User: The target is a glycosyltransferase from Escherichia coli.

Target sequence: MNRYFARVNKEHRWELHIYGVGTCEEFLRDKINQYKLNNIKLMGCVDNIQLYYPKYSVFVFSSRFEGFGMVLLEAMECGLPCISFDCPTGPSEILGNGQYGILVENGNVTKFSAELADLMSDKEKKIKLSNISKTRAKEFHIDKIFSEWRKLIN

Starting antibody Fv, numbered sequentially along each chain: VH: QVQLQQSGAELARPGASVKLSCKASGYTFSPILINWVKQRTGQGLEWIGEILIENGYAYYNEKFKGKATLTADKSSSTAYMQLSSLTSEDSAVYFCTRLAPYTPSSNERQLYWGQGTLVTVSA VL: QAVVTQESALTTSPGETVTLTCRSSTGAITTRSVLNWVQEKPDHLFTGLIGGTTNRAPGVPARFSGSLIGDKAALTITGAQTEDEAIYFCALSSVFEMVFGGGTKLTVL

Predicted structure:
Amino acid sequence: MNRYFARVNKEHRWELHIYGVGTCEEFLRDKINQYKLNNIKLMGCVDNIQLYYPKYSVFVFSSRFEGFGMVLLEAMECGLPCISFDCPTGPSEILGNGQYGILVENGNVTKFSAELADLMSDKEKKIKLSNISKTRAKEFHIDKIFSEWRKLIN
Amino acid sequence: QVQLQQSGAELARPGASVKLSCKASGYTFSPILINWVKQRTGQGLEWIGEILIENGYAYYNEKFKGKATLTADKSSSTAYMQLSSLTSEDSAVYFCTRLAPYTPSSNERQLYWGQGTLVTVSA
Amino acid sequence: QAVVTQESALTTSPGETVTLTCRSSTGAITTRSVLNWVQEKPDHLFTGLIGGTTNRAPGVPARFSGSLIGDKAALTITGAQTEDEAIYFCALSSVFEMVFGGGTKLTVL
Repeated sequence: MNRYFARVNKEHRWELHIYGVGTCEEFLRDKINQYKLNNIKLMGCVDNIQLYYPKYSVFVFSSRFEGFGMVLLEAMECGLPCISFDCPTGPSEILGNGQYGILVENGNVTKFSAELADLMSDKEKKIKLSNISKTRAKEFHIDKIFSEWRKLIN
Repeated sequence: QVQLQQSGAELARPGASVKLSCKASGYTFSPILINWVKQRTGQGLEWIGEILIENGYAYYNEKFKGKATLTADKSSSTAYMQLSSLTSEDSAVYFCTRLAPYTPSSNERQLYWGQGTLVTVSA
Repeated sequence: QAVVTQESALTTSPGETVTLTCRSSTGAITTRSVLNWVQEKPDHLFTGLIGGTTNRAPGVPARFSGSLIGDKAALTITGAQTEDEAIYFCALSSVFEMVFGGGTKLTVL
């Protein structure tokens, strides 16, 4: 499972960092080289990925696989602003149909790019999404615990 | 179900400030996010901003930055809005609202309204 | 910033079916949209009617129903009553804003 993070570097340009190991690594490297995408870095697999979340400004979610909800919650627990495609399962529930993060129509790359660029340039929006992400992550965990308690009581 | 109880009507002079309150009551485990809405006679509804009662974090409509200041008291579950440098344009009814929390068992969120607070600014 | 558009006024009669619509400048209103229908009666009495696209608030009469028609949201009153004379707002919410339509004044004659 790859994780995608965005930040502004010291030259005031944004970068996308991709963490993980997968069958797509060679393909992604070839595309990066083919299109000369100097702002995209393949970071490989790391231990304790959660220690890296604070180094970034935005979590980018592109869901093609099962388990994407857990990855999104990990980022939100760290207070990362989240932007995601609205895939059929997962992101919309966690992000509350756009109440806790930015949801973009699945496959609409043009709109996704525009929303990401706007978010990266707007400190106030990032701070709001950071606050909301932390709050939603706690709320989601509490709901899960409360649901298990009701099963035990009954 | 959360209920919203707002403070009473305010009469103020131009240049003064007023502070409105909105007390959230009722049982909930979810964080309480309070929205403030302005309604002038003959004009529609304008969203002013929102505040998360848990930590006092406020986010504003750009139009109301400098006019409205949102604060909260977690212990009393009360949100406040201060309107500063009042003019006749600030004469309106002000509402607090809350969008019910999103949960997996509820895909549709109800919007709850306070009863409104009339602010009248006159010389 | 999004613009939400509603009919400014509609007239109906007791017993008739009337449909109010709501359109967003930012795209189609869908089941993913955070949409609310709200009724305003004199004096500034606001009541939530519909949350999301179809879910009636507790205590709201069954003659009120919500739906989607193409790219728009719709509020239908089946068998309108004189007490339904009111202003109806739709609201769209996102993480960064809450936007209201201009409201539809419904007259029941």

All structures and effects on binding here are a model's predictions, plausible but unmeasured.

What does light-chain R32T + F96V do in the first round?

Expert: Computed binding goes down. In the parent, light-chain Arg32 forms a salt bridge with target Asp86, while Phe96 rests against target Ile102, Lys125, Lys128 and Leu129. The variant cannot be placed reliably, and either substitution could be responsible.

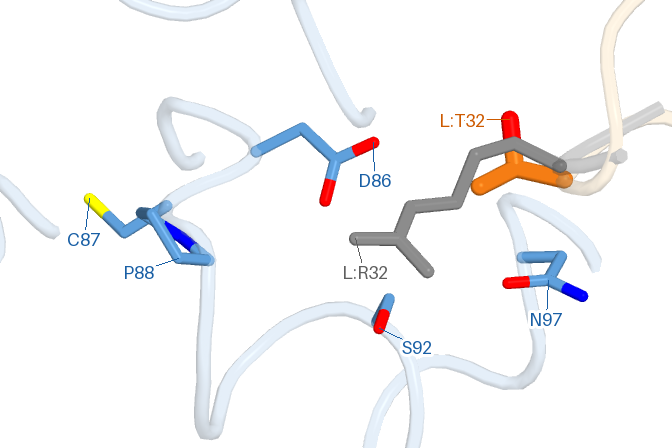
Light-chain R32T overlaid on the parent's pose near target Asp86 and Ser92, with the old side chain gray, the new orange and the target blue. The close-ups each come from a single predicted structure, whose polar contacts are dashed; the description keeps to bonds found in a majority of the models.

User: What about heavy-chain Y59R?

Expert: It sends computed binding down. Tyr59 in CDR-H2 lies against target Glu124 and Lys128. Arginine keeps only the Lys128 contact and brings two positive charges together, probably a poor match.

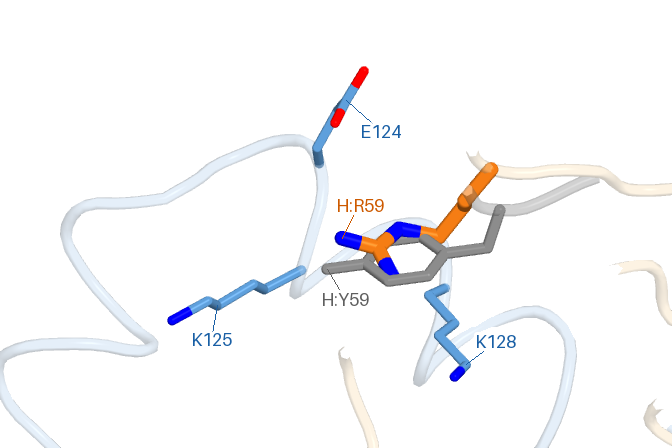
Heavy-chain Y59R with target Glu124, Lys125 and Lys128.

User: And heavy-chain E54D + Y57F?

Expert: Computed binding holds level. The shorter Asp54 loses the salt bridge to target Lys138. Phe57 gives up a hydrogen bond to the backbone of target Lys128, but still touches Ile127, Lys128 and Asn131. Both polar links seem dispensable.

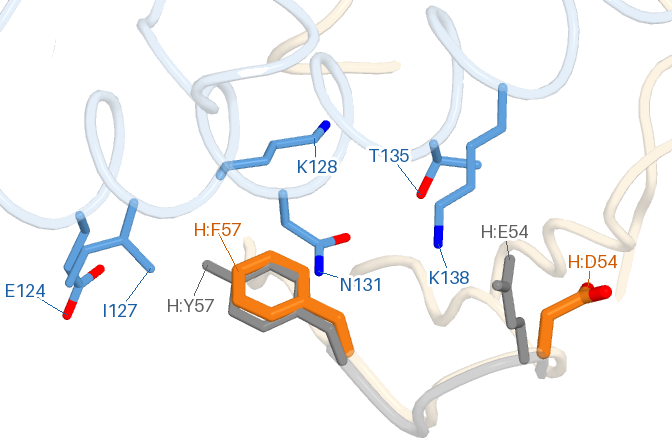
Heavy-chain E54D + Y57F with target Ile127, Lys128, Asn131 and Lys138.

User: How does heavy-chain Y59D fare?

Expert: Computed binding goes down sharply, and no dependable pose emerges. Aspartate removes the ring and may repel target Glu124. With both charges doing worse, this spot seems to suit a neutral aromatic.

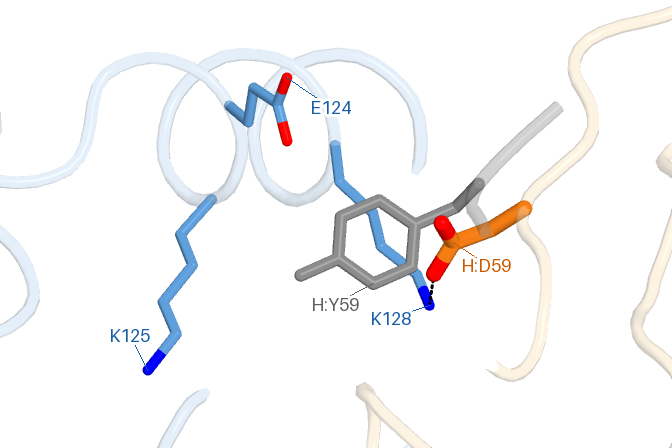
Heavy-chain Y59D with target Glu124, Lys125 and Lys128.

User: What happens with heavy-chain R109Q?

Expert: Computed binding goes up, making this the new parent. Gln109 in CDR-H3 keeps arginine's hydrogen bond to target Gln99 and adds one to the backbone of Gly96. Heavy-chain Leu99 and Tyr102 also gain contacts with target Gln99, and heavy-chain Pro101 with target Glu139. The shorter, neutral amide may let the loop settle closer.

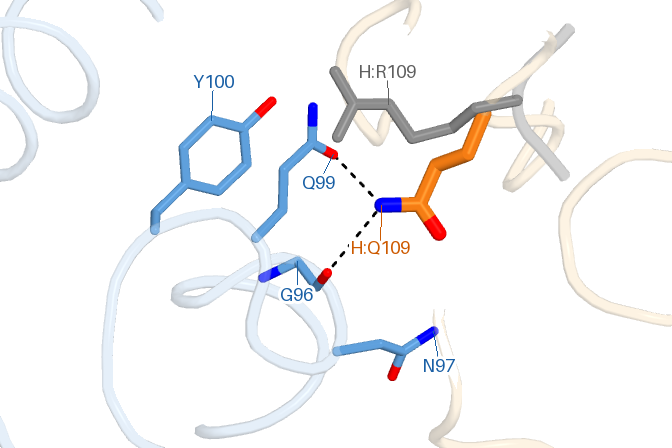
Heavy-chain R109Q with target Gly96, Asn97, Gln99 and Tyr100.

User: What about light-chain F96A?

Expert: Computed binding goes a long way down, leaving the pose uncertain. A methyl group presumably cannot replace the ring against target Ile102, Leu129 and the hydrocarbon stems of Lys125 and Lys128.

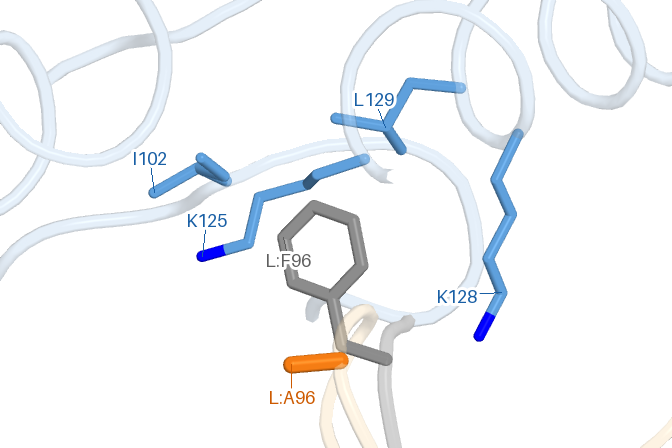
Light-chain F96A with target Ile102, Lys125, Lys128 and Leu129.

User: And heavy-chain L33K?

Expert: Computed binding stays about the same, so the parent stands. Leu33 has no consistent target contact, and lysine only grazes target Ile132. Heavy-chain Tyr102 and Gln109 lose their hydrogen bonds to target Gln99 at no evident cost.

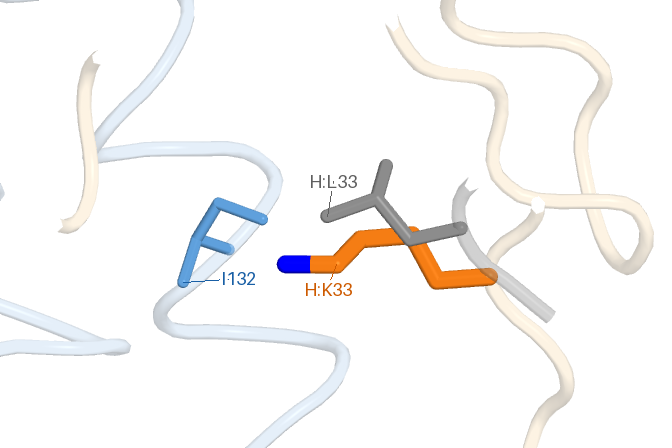
Heavy-chain L33K with target Ile132.

User: What does heavy-chain A100T do?

Expert: It leaves computed binding essentially unchanged. Alanine and threonine both just brush target Gln99, so the added hydroxyl apparently finds little to do.

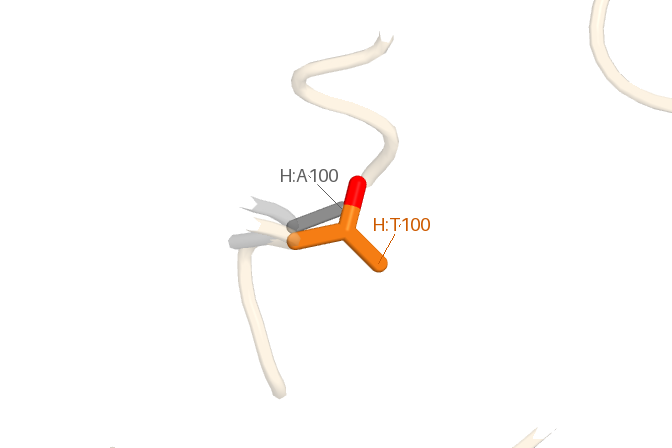
Heavy-chain A100T, with no target residue close enough to show.

User: How about light-chain L35I?

Expert: Computed binding is steady. Neither isomer makes lasting contact with the target. In CDR-H3, the backbone of Ser105 gains a hydrogen bond to target Asp143, while that of Tyr102 loses one to target Gln99.

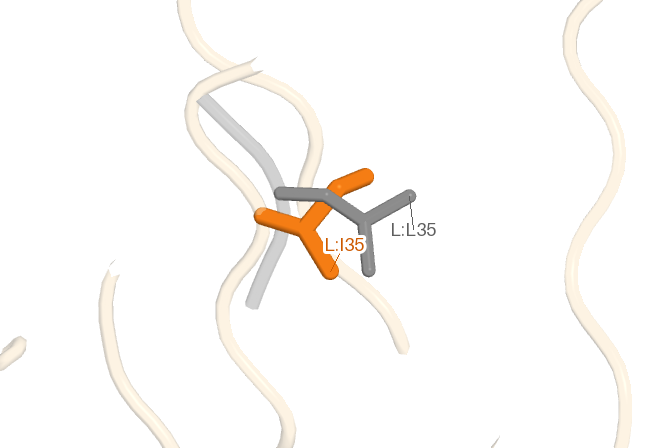
Light-chain L35I, with no target residue within drawing range.

User: What comes of heavy-chain I53M + light-chain S94N?

Expert: Computed binding goes up, and both substitutions enter the parent. The contacts explain little: heavy-chain position 53 has no stable contact either way, and light-chain Asn94 skims target Gly98 as serine does. Heavy-chain Leu33 now rests on target Ile132, hinting at an indirect adjustment, but neither substitution can be credited alone.

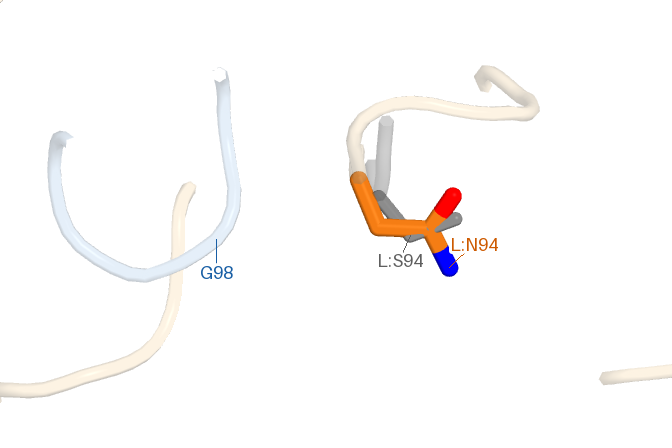
Light-chain S94N with target Gly98.

User: And heavy-chain E54L + S105L?

Expert: The pair takes computed binding down. Leu54 forfeits the salt bridge to target Lys138. Leu105 reaches target Phe146, Ser147 and Arg150, where serine only brushes Asp143, but neighboring heavy-chain Pro104 leaves target Phe140. The extra bulk may displace the loop, though the substitutions cannot be separated.

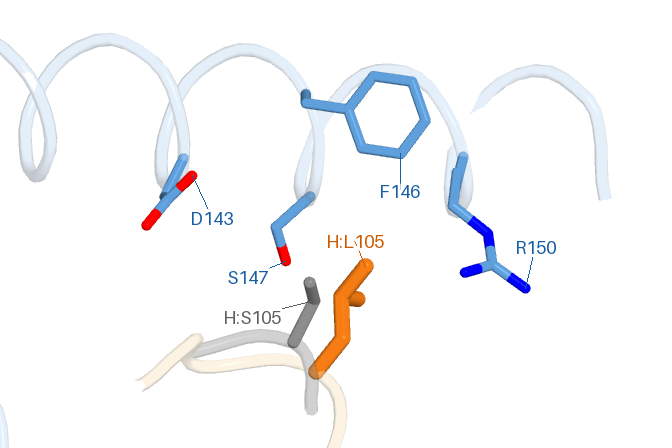
Heavy-chain S105L with target Asp143, Phe146, Ser147 and Arg150.

User: What does heavy-chain L99S + Y102F give?

Expert: Computed binding goes down. In the parent, Leu99 touches target Gln99, and Tyr102 lies on target Glu93 and Gly96, its backbone hydrogen-bonding to target Tyr100 and Arg136. Neither replacement holds any contact, and heavy-chain Pro101, Thr103 and Pro104 lose some too. CDR-H3 appears to shift, whether from the lost bulk, the lost hydroxyl or both.

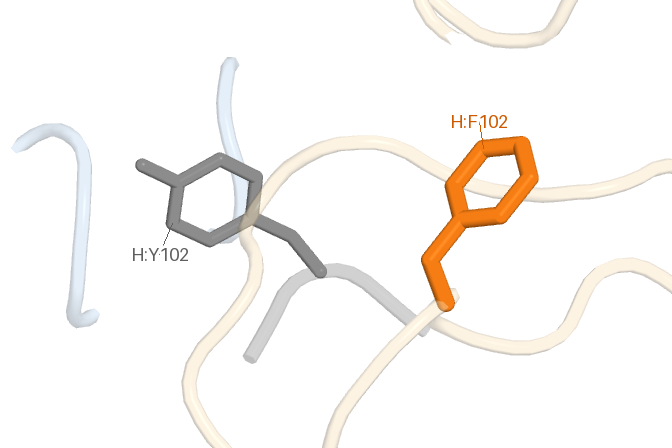
Heavy-chain Y102F with the parent overlaid on the new pose and no target residue close enough to show.

User: How does light-chain N94I compare?

Expert: Here computed binding goes down. Both residues only skim target Gly98, but adjacent light-chain Val95 loses contact with target Gly101 and Ile132. A branched, nonpolar side chain may alter the shape of CDR-L3.

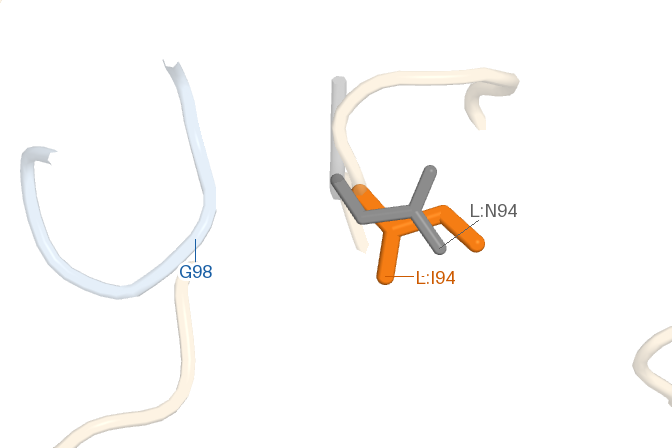
Light-chain N94I with target Gly98.

User: And light-chain F96I?

Expert: Computed binding goes down relative to the parent. Ile96 touches target Lys125 and hydrogen-bonds through its backbone to Lys128, but loses phenylalanine's contacts with Ile102 and Leu129. Being hydrophobic seems insufficient without the ring's reach.

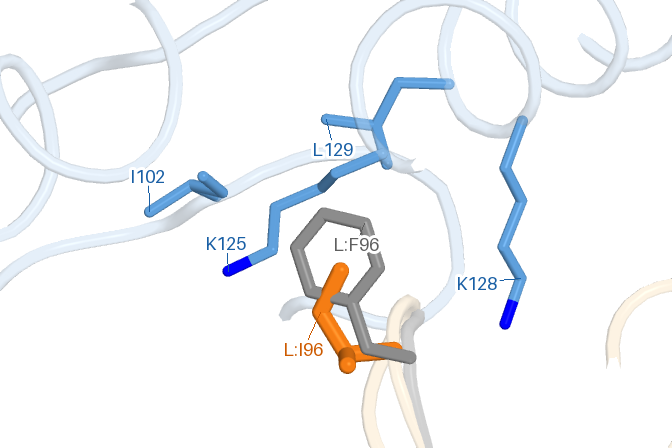
Light-chain F96I with target Ile102, Lys125, Lys128 and Leu129.

User: What about heavy-chain T103S?

Expert: There is no real change in computed binding. Threonine leans on target Asp143, whereas serine hydrogen-bonds to it, apparently an even trade.

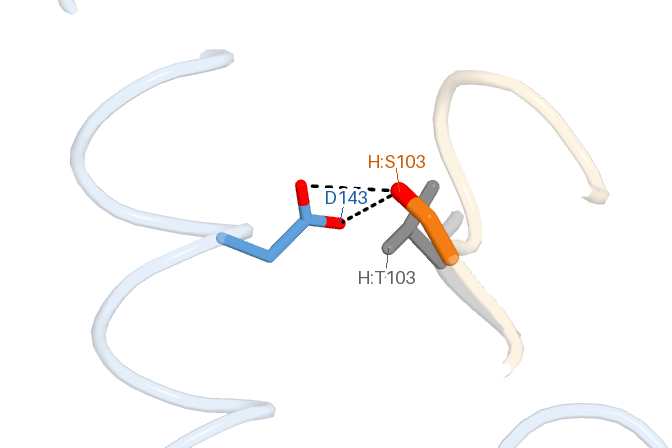
Heavy-chain T103S with target Asp143.

User: What happens with heavy-chain Y59R + light-chain V95I?

Expert: Computed binding goes down steeply. Heavy-chain Arg59 again sits beside the like charge of target Lys128. Light-chain Ile95 loses valine's backbone hydrogen bond with target Gly98 and its contact with Ile132. Y59R is unfavorable alone in an earlier parent, so V95I may add to the cost, but it is never tried separately.

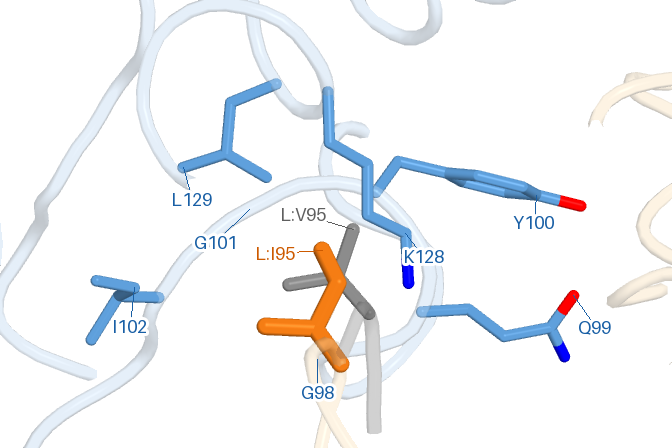
Light-chain V95I with target Gly98, Gln99, Tyr100, Gly101, Lys128 and Leu129.

User: Which design comes out best overall?

Expert: The one carrying heavy-chain I53M + R109Q and light-chain S94N. Its computed binding is far above the start's, with moderate confidence in the predicted interface.

Its sequence: VH: QVQLQQSGAELARPGASVKLSCKASGYTFSPILINWVKQRTGQGLEWIGEILMENGYAYYNEKFKGKATLTADKSSSTAYMQLSSLTSEDSAVYFCTRLAPYTPSSNEQQLYWGQGTLVTVSA VL: QAVVTQESALTTSPGETVTLTCRSSTGAITTRSVLNWVQEKPDHLFTGLIGGTTNRAPGVPARFSGSLIGDKAALTITGAQTEDEAIYFCALSNVFEMVFGGGTKLTVL

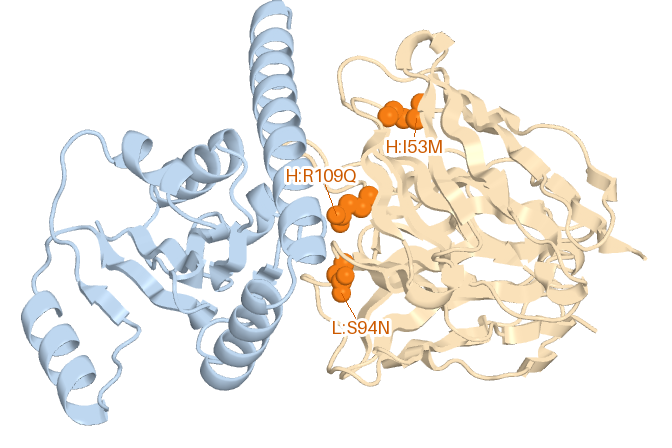
The final complex, with the target pale blue, the binder pale orange and the substituted side chains as orange spheres.

User: What does this target want from a binder?

Expert: The predictions favor aromatic rings around the target helix bearing Lys128: phenylalanine at light-chain 96, reaching target Ile102 and Leu129, and tyrosine at heavy-chain 59. Tyrosine or phenylalanine appears acceptable at heavy-chain 57.

Along the target loop from Gly96 to Gly101, they favor neutral glutamine at heavy-chain 109. They also support keeping heavy-chain Leu99 and Tyr102 and light-chain Val95, though these are only changed within pairs. Light-chain 94 prefers polar asparagine to isoleucine, and heavy-chain 103 accepts serine or threonine beside target Asp143.

The modelled results argue against smaller aliphatic residues at light-chain 96, either charge at heavy-chain 59, and paired leucines at heavy-chain 54 and 105, despite the new contacts at 105.